Biochemist: How does a binder hold a mostly helical surface where small alanines and other hydrophobic side chains lie among charged and amide groups? That is the problem posed by this site on the Tox-REase-7 domain-containing protein from Tsukamurella spumae.

The target sequence is: MWLAASDLNPVMHSRSGRAGKTLAQIQRNNAAGLEGANWLARNQYPGAIVDKAKFEIPGLGGRRVDILTQNLTAIEVKTGETAYASVRDQVAKDAILNQGAVQGVRSVEWVFMKSVFTGKGGPDQALINALNAAGIPWKVI

The starting binder, a nanobody, is: QVQLQESGGGLVQAGGSLRLSCAVSGIIVGDAVMYWYRQAPGKQRELVAIILPEDYPDYADSAKGRFTISRDNTKNTVYLQMDNLKPEDTAVYYCNAQHYRNNYWGQGTQVTVSS

The predicted pose of the binder on its target:
Amino acid sequence: MWLAASDLNPVMHSRSGRAGKTLAQIQRNNAAGLEGANWLARNQYPGAIVDKAKFEIPGLGGRRVDILTQNLTAIEVKTGETAYASVRDQVAKDAILNQGAVQGVRSVEWVFMKSVFTGKGGPDQALINALNAAGIPWKVI
Amino acid sequence: QVQLQESGGGLVQAGGSLRLSCAVSGIIVGDAVMYWYRQAPGKQRELVAIILPEDYPDYADSAKGRFTISRDNTKNTVYLQMDNLKPEDTAVYYCNAQHYRNNYWGQGTQVTVSS
């Protein structure tokens, strides 16, 4: 007697669910940068320090970075639209960190997460100009 | 091809004022992060002031309230106005530019504050 029941293929259900949050879920739900930073570190930077690495910027005070990679790259994670006026102090400190002048950090990058509902997120033009001037790579995801 | 030339240093009595200038060629100062550093004999070089694009200045604690960094884009020049000078401000002052991935230094100008 030949096959009949095994072609009722039950396996496809596993594609509909994922363990943990996806990038799209973070983008839809994320008003807080720590959740985005945890996702980014978990998925792209094994061994990274999240939310705990702190540095003293001589003359300008302390800076806690969102992610510090094993290669000593400090990554700032922003959710939603980001105006330069709201982050100018962070940019000044990160410009100094990005010169490699502070032990424990070799470079800085910024990552902007956008909403999947609105497509909104990322730096305004003034922030783009300042990050580019400081040689700080940035991307919108 | 990028050059930074500091000027305006000299000898001044305590309580006096000086204005340092950093004339820049080869880049547009408005597109750069501009810094003033200083180094006294036997000490590490230290930040004095920073000015970001869109004219956002910041200052080291030792400079706050006494020093002002500014930029004149028509002259492509950065300034450090230093008021109420103290003997502790005696140092060589350096202009520094970060322009994208490049970093440029001037040769420095001596400031000496007598008591």

Structural biologist: It has to cover the nonpolar parts while leaving the polar groups with partners or access to water. All the structures and binding changes here are computed, and none is confirmed by measurement. Numbering runs sequentially along each chain, rather than by an antibody scheme. Each substitution is made in the binder and compared with the parent sequence, meaning the best design so far.

Biochemist: Will Arg101Lys let the binder engage the target more strongly?

Structural biologist: No, about as strongly, by prediction. Either side chain at this CDR3 position only grazes the target's Gly135 and Pro137, and the positive charge is preserved. The parent sequence stays.

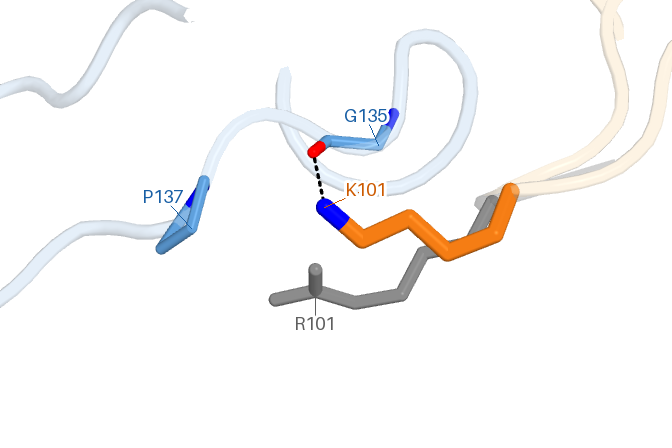
Arg101Lys near target Gly135 and Pro137, with the old side chain gray, the new one orange and target residues blue. Each close-up shows one of several predicted models, with close polar atoms joined by dashes; the description keeps to bonds found in a majority of the models.

Biochemist: Should Ile50Asp bind worse than the parent sequence?

Structural biologist: Yes, it is predicted to bind far worse. Ile50 in CDR2 rests against the target's Ala92, whereas the aspartate design has no reliable docking position. Burying a carboxylate against a methyl group probably costs hydration with nothing in return.

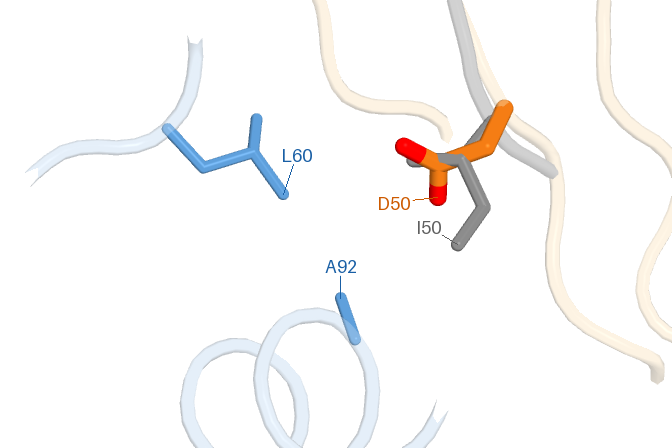
Ile50Asp laid onto the earlier design's pose, with target Leu60 and Ala92.

Biochemist: Is Ile28Ala likely to gain or lose affinity?

Structural biologist: Likely neither; predicted affinity holds. Neither residue at this CDR1 position keeps a lasting contact with the target, so the larger side chain seems dispensable. With no gain, we retain isoleucine.

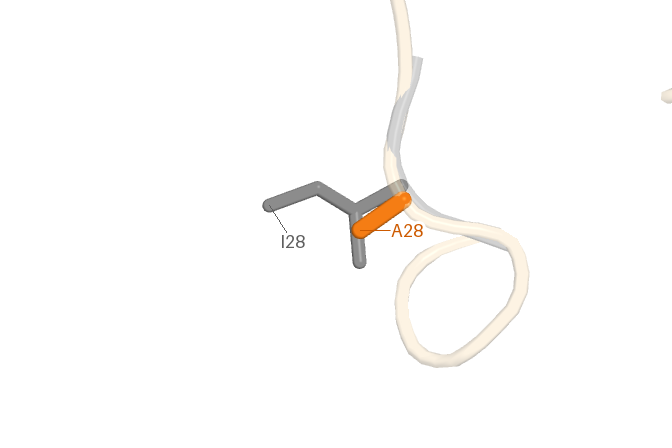
Ile28Ala, with no target residue close enough to draw.

Biochemist: Would Tyr59Gly hurt the binder's grip?

Structural biologist: Yes, the modelled grip weakens. Tyr59 in CDR2 only brushes the target's Gly59 and Leu60, and glycine makes no steady contact. Binder Leu47 moves from target Leu60 to Ile96, binder Glu54 and Asp58 lose contacts, and binder Asn103 gains a hydrogen bond to target Gln99. Glycine's flexibility may unsettle the surrounding backbone.

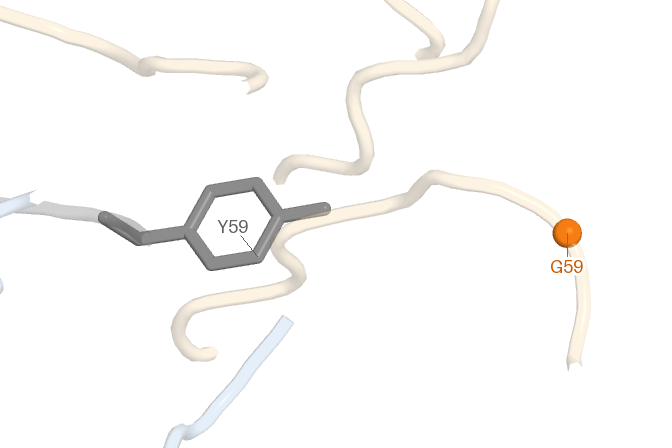
Tyr59Gly, with the old binder laid onto the new pose and no target residue close enough to draw.

Biochemist: Does Leu52Phe make for stronger engagement?

Structural biologist: No, predicted binding is about the same. Leu52 in CDR2 nestles against the target's Tyr84, Val91 and Ala92, and phenylalanine also reaches Ala95 and Ala130. Other contacts come and go, including the loss of binder Pro53's backbone hydrogen bond to target Tyr84, so gains and losses may cancel. Leucine stays.

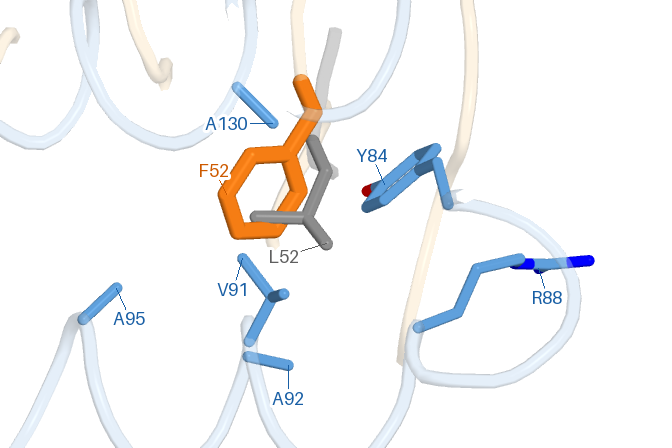
Leu52Phe with target Tyr84, Arg88, Val91, Ala92, Ala95 and Ala130.

Biochemist: In deciding what to keep, should we expect Glu54Phe to bind worse?

Structural biologist: Yes, much worse in the prediction. Glu54 in CDR2 lies against the target's Tyr84, and with phenylalanine the complex cannot be placed with confidence. An aromatic neighbor evidently does not guarantee useful stacking. The ring may be too bulky, or the position may need a polar tip.

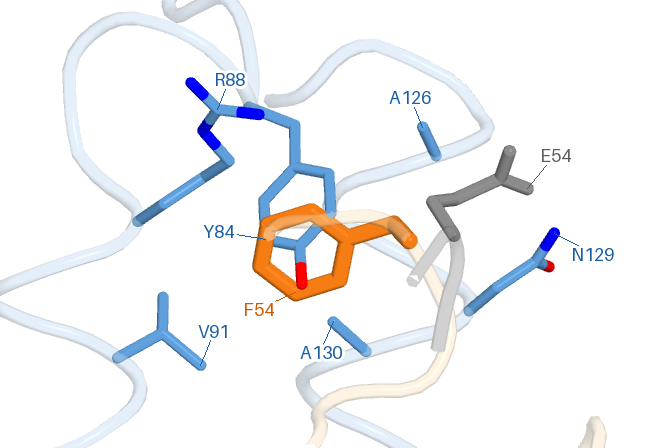
Glu54Phe laid onto the earlier design's pose, with target Tyr84, Arg88, Val91, Ala126, Asn129 and Ala130.

Biochemist: How do you assess Val33Glu for affinity?

Structural biologist: A large loss is predicted. Val33 in CDR1 covers the target's Ala133 and Ala134, while the glutamate design finds no dependable binding mode. Those alanines suit a compact hydrophobic partner, and their side chains offer nothing to stabilize a longer, charged one.

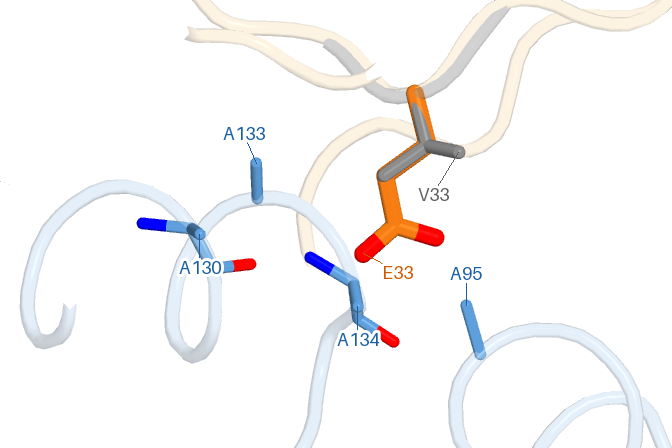
Val33Glu laid onto the earlier design's pose, with target Ala95, Ala130, Ala133 and Ala134.

Biochemist: Would Tyr56Ile loosen the binder's hold?

Structural biologist: Yes, it is expected to weaken binding. Tyr56 in CDR2 lies along the target's Arg88 and Asp89 and hydrogen-bonds to that aspartate. Isoleucine touches target Tyr84 and Arg88 but loses Asp89 altogether, presumably because it lacks tyrosine's reach and polar end.

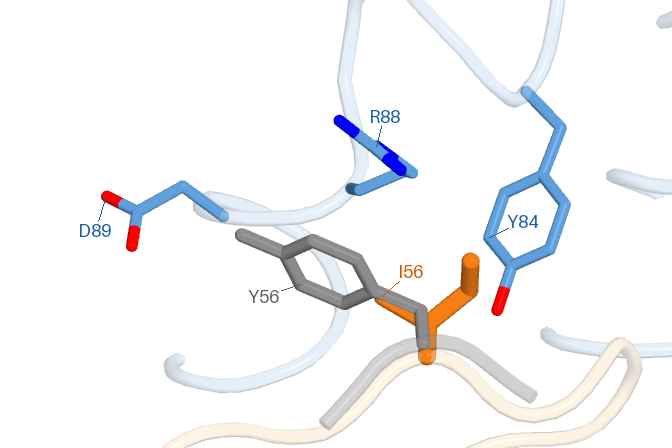
Tyr56Ile with target Tyr84, Arg88 and Asp89.

Biochemist: Will Tyr35Arg let the binder engage more strongly?

Structural biologist: No, far less strongly, according to the model. Tyr35 in CDR1 leans on the target's Gln99, and arginine leaves the docking uncertain. Arginine can bond to an amide, but here it probably brings an uncompensated charge into a space suited to a neutral ring.

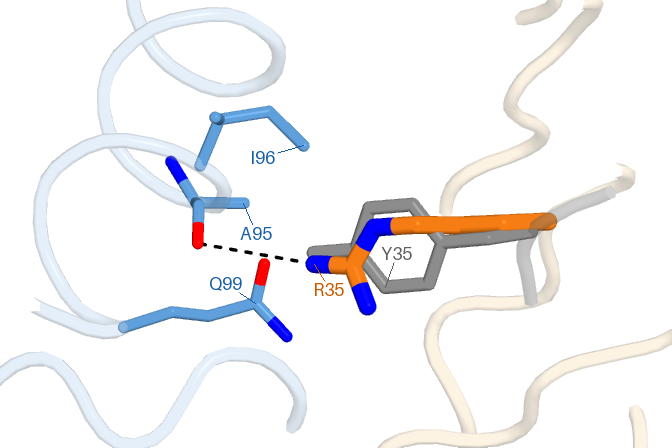
Tyr35Arg with target Ala95, Ile96 and Gln99.

Biochemist: Should Asn102Asp bind worse than the parent sequence?

Structural biologist: No, it is predicted to bind better. Neither residue at this CDR3 position touches the target consistently, so contacts do not explain the gain. An effect on loop shape or overall charge is only a guess. This design becomes the parent sequence.

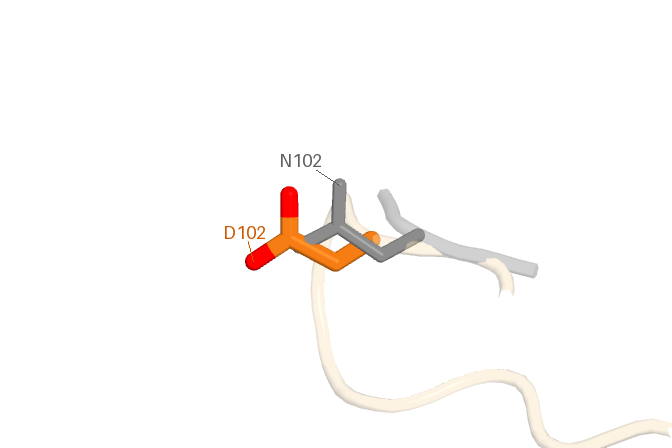
Asn102Asp, with no target residue close enough to draw.

Biochemist: Is Leu52Asn likely to gain or lose affinity?

Structural biologist: It is likely to lose a great deal, by prediction. Leucine's fit against the target's Tyr84, Val91 and Ala92 gives way to a complex with no trustworthy arrangement. Since phenylalanine is tolerated and the roughly leucine-sized asparagine is not, hydrophobicity seems to matter more than exact size.

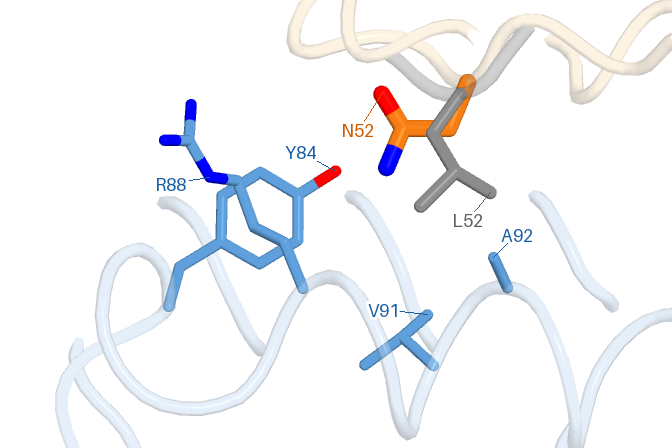
Leu52Asn laid onto the earlier design's pose, with target Tyr84, Arg88, Val91 and Ala92.

Biochemist: Would Tyr100Thr hurt the grip?

Structural biologist: Yes, computed binding weakens. Tyr100 in CDR3 rests on the target's Asn132 and forms a backbone-to-backbone hydrogen bond with Ala133. Threonine keeps that bond and adds another to target Gly135, but loses Asn132. The ring's broad surface appears to be worth more than the extra bond.

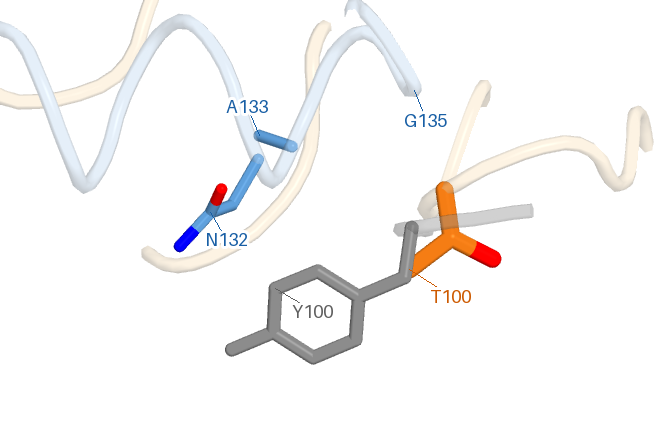
Tyr100Thr with target Asn132, Ala133 and Gly135.

Biochemist: Does Asp31Phe strengthen engagement?

Structural biologist: No, the prediction is weaker binding. Both residues at this CDR1 position merely skim the target's Ala133, so the ring adds no real packing. Elsewhere, binder Ile50 loses the contact it has with target Ile96 in the current parent sequence, which suggests an indirect effect.

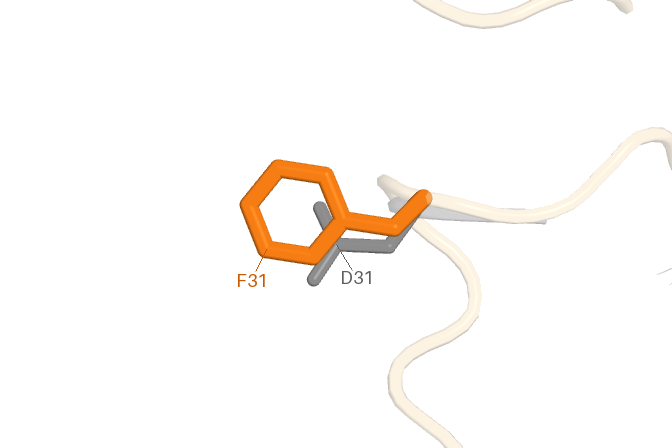
Asp31Phe, with no target residue close enough to draw.

Biochemist: Should we expect Tyr100Glu to bind worse?

Structural biologist: Yes, far worse in the model. Tyrosine contacts the target's Asn132 and Ala133, but glutamate yields no convincing complex. Like threonine it removes the ring, and it also puts negative charge near the end of a target helix, where exposed backbone carbonyls may repel it.

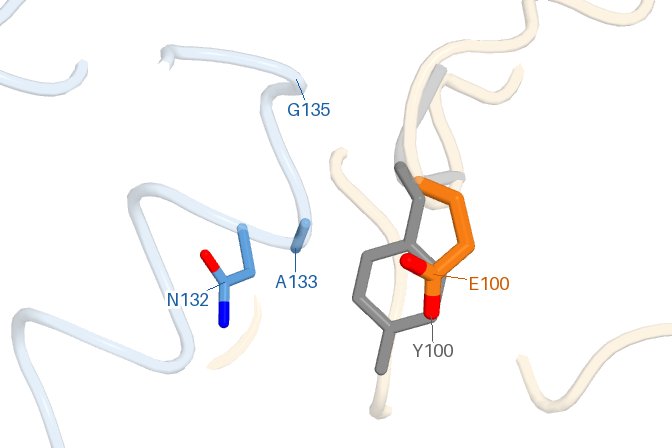
Tyr100Glu laid onto the earlier design's pose, with target Asn132, Ala133 and Gly135.

Biochemist: What is your assessment of Tyr56Val?

Structural biologist: It is predicted to lose affinity heavily. Like isoleucine, valine trades tyrosine's contact with target Asp89 for Tyr84, while still touching Arg88. In addition, binder Ile50 comes away from target Ile96, and binder Leu52 from target Tyr84. Short, branched side chains seem unable to replace the ring's span.

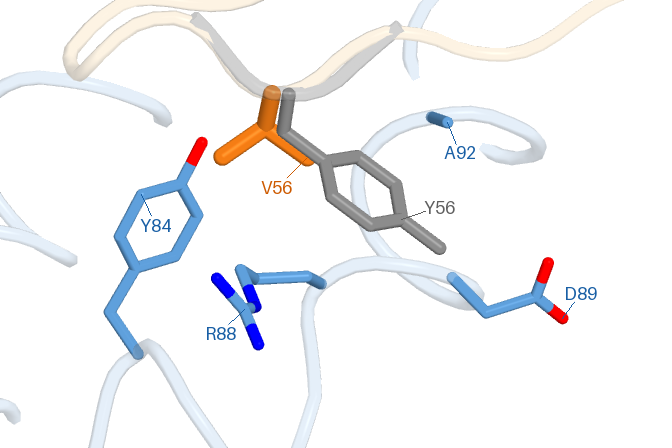
Tyr56Val with target Tyr84, Arg88, Asp89 and Ala92.

Biochemist: Would Ala32Trp hurt the binder's hold?

Structural biologist: Yes, the predicted weakening is large. Despite its size, tryptophan at this CDR1 position only grazes the target's Ala133, as alanine does. Hydrogen bonds to target Gln99 shift from binder Asn96 to binder Tyr35 and Gln98. Binder Tyr35 gains contact with target Ile96 as Ile50 loses it, and binder Gln98 leaves target Ala134. The bulk probably displaces its neighbors.

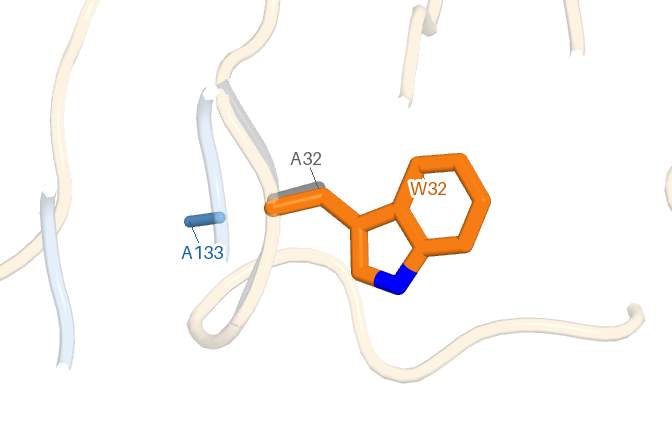
Ala32Trp with target Ala133.

Biochemist: Will Gln98Arg let the binder engage more strongly?

Structural biologist: Yes, stronger binding is predicted. In the parent sequence, Gln98 in CDR3 sits against the target's Ala134. Arginine keeps that contact and hydrogen-bonds to target Gln99 and the backbone of target Asn98, probably helped by its length and donor-rich tip. Binder Asn103 also gains a bond to target Gln99, while binder Tyr37 loses one. This design, which retains Asn102Asp, becomes the parent sequence.

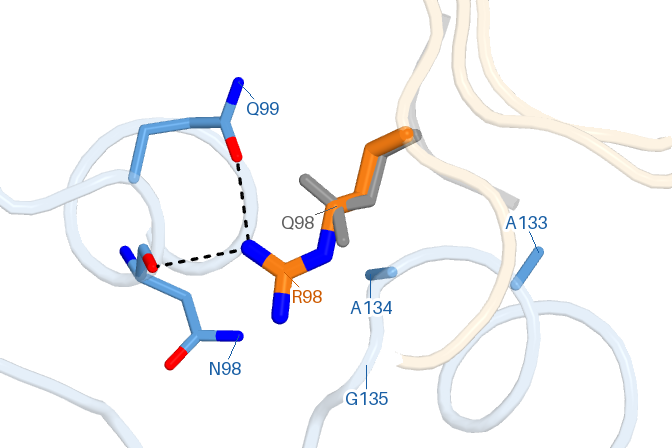
Gln98Arg with target Asn98, Gln99, Ala133, Ala134 and Gly135.

Biochemist: Should Tyr59Asp bind worse than that parent sequence?

Structural biologist: No, about the same by prediction, although the binder shifts. Tyrosine brushes the target's Gly59 and Leu60, whereas aspartate brushes Arg88. Binder Leu52 gains target Arg88, and binder Glu54 reaches target Ala126 and Asn129. Against that, binder Pro53 loses its bond to target Tyr84, and binder Tyr56 leaves target Arg88 and Asp89. The ring at 59 seems replaceable, so glycine's penalty may indeed reflect flexibility. Tyrosine stays.

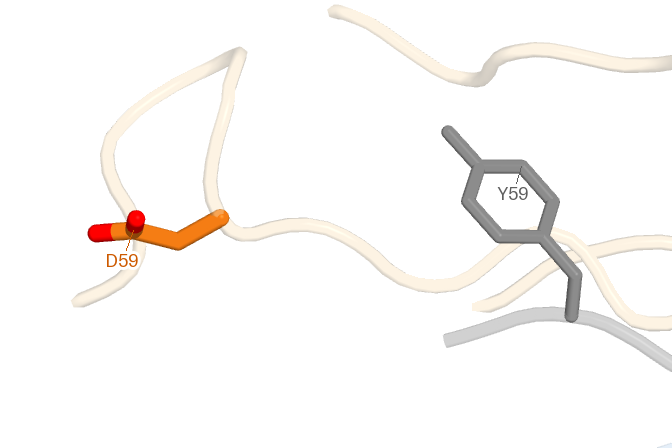
Tyr59Asp, with the old binder laid onto the new pose and no target residue close enough to draw.

Biochemist: Which design is best overall?

Structural biologist: The one carrying Gln98Arg/Asn102Asp. It is predicted to bind far better than the starting nanobody, and its interface is modelled with confidence.

Its sequence is: QVQLQESGGGLVQAGGSLRLSCAVSGIIVGDAVMYWYRQAPGKQRELVAIILPEDYPDYADSAKGRFTISRDNTKNTVYLQMDNLKPEDTAVYYCNARHYRDNYWGQGTQVTVSS

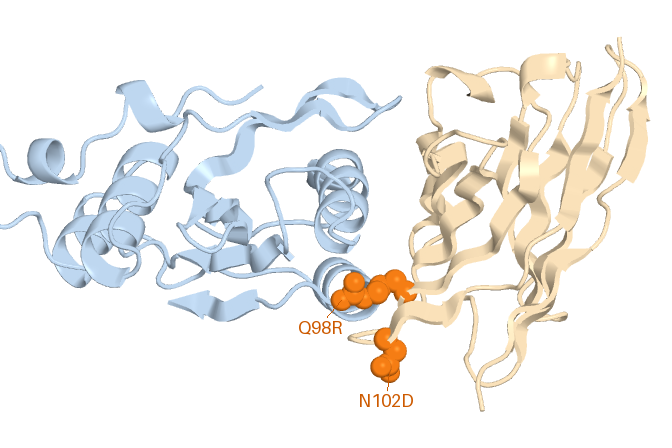
The whole final complex, with the target pale blue, the binder pale orange and the side chains that differ from the start as orange spheres.

Biochemist: So what does this target want from a binder?

Structural biologist: The predictions favor hydrophobic cover for its nonpolar helical surface. That means binder Val33 on target Ala133 and Ala134, binder Ile50 on target Ile96, and leucine or phenylalanine at binder position 52 against target Tyr84, Val91 and Ala92.

They also favor the binder's tyrosines at 35, 56 and 100, which lie respectively against target Ile96 and Gln99, Arg88 and Asp89, and Asn132. Target Gln99 serves as a hydrogen-bonding hub for binder Asn96, Arg98 and Asn103, with the arginine also reaching the target backbone. Glutamate is worth keeping at binder position 54, and aspartate is favored at 102, though without a contact to explain it.

Binder positions 28 and 101 tolerate the substitutions tried. The predictions argue against charge at binder positions 33, 35, 50 and 100, a polar amide at 52, short branched replacements at 56 and 100, glycine at 59, and bulky aromatics at 31, 32 and 54.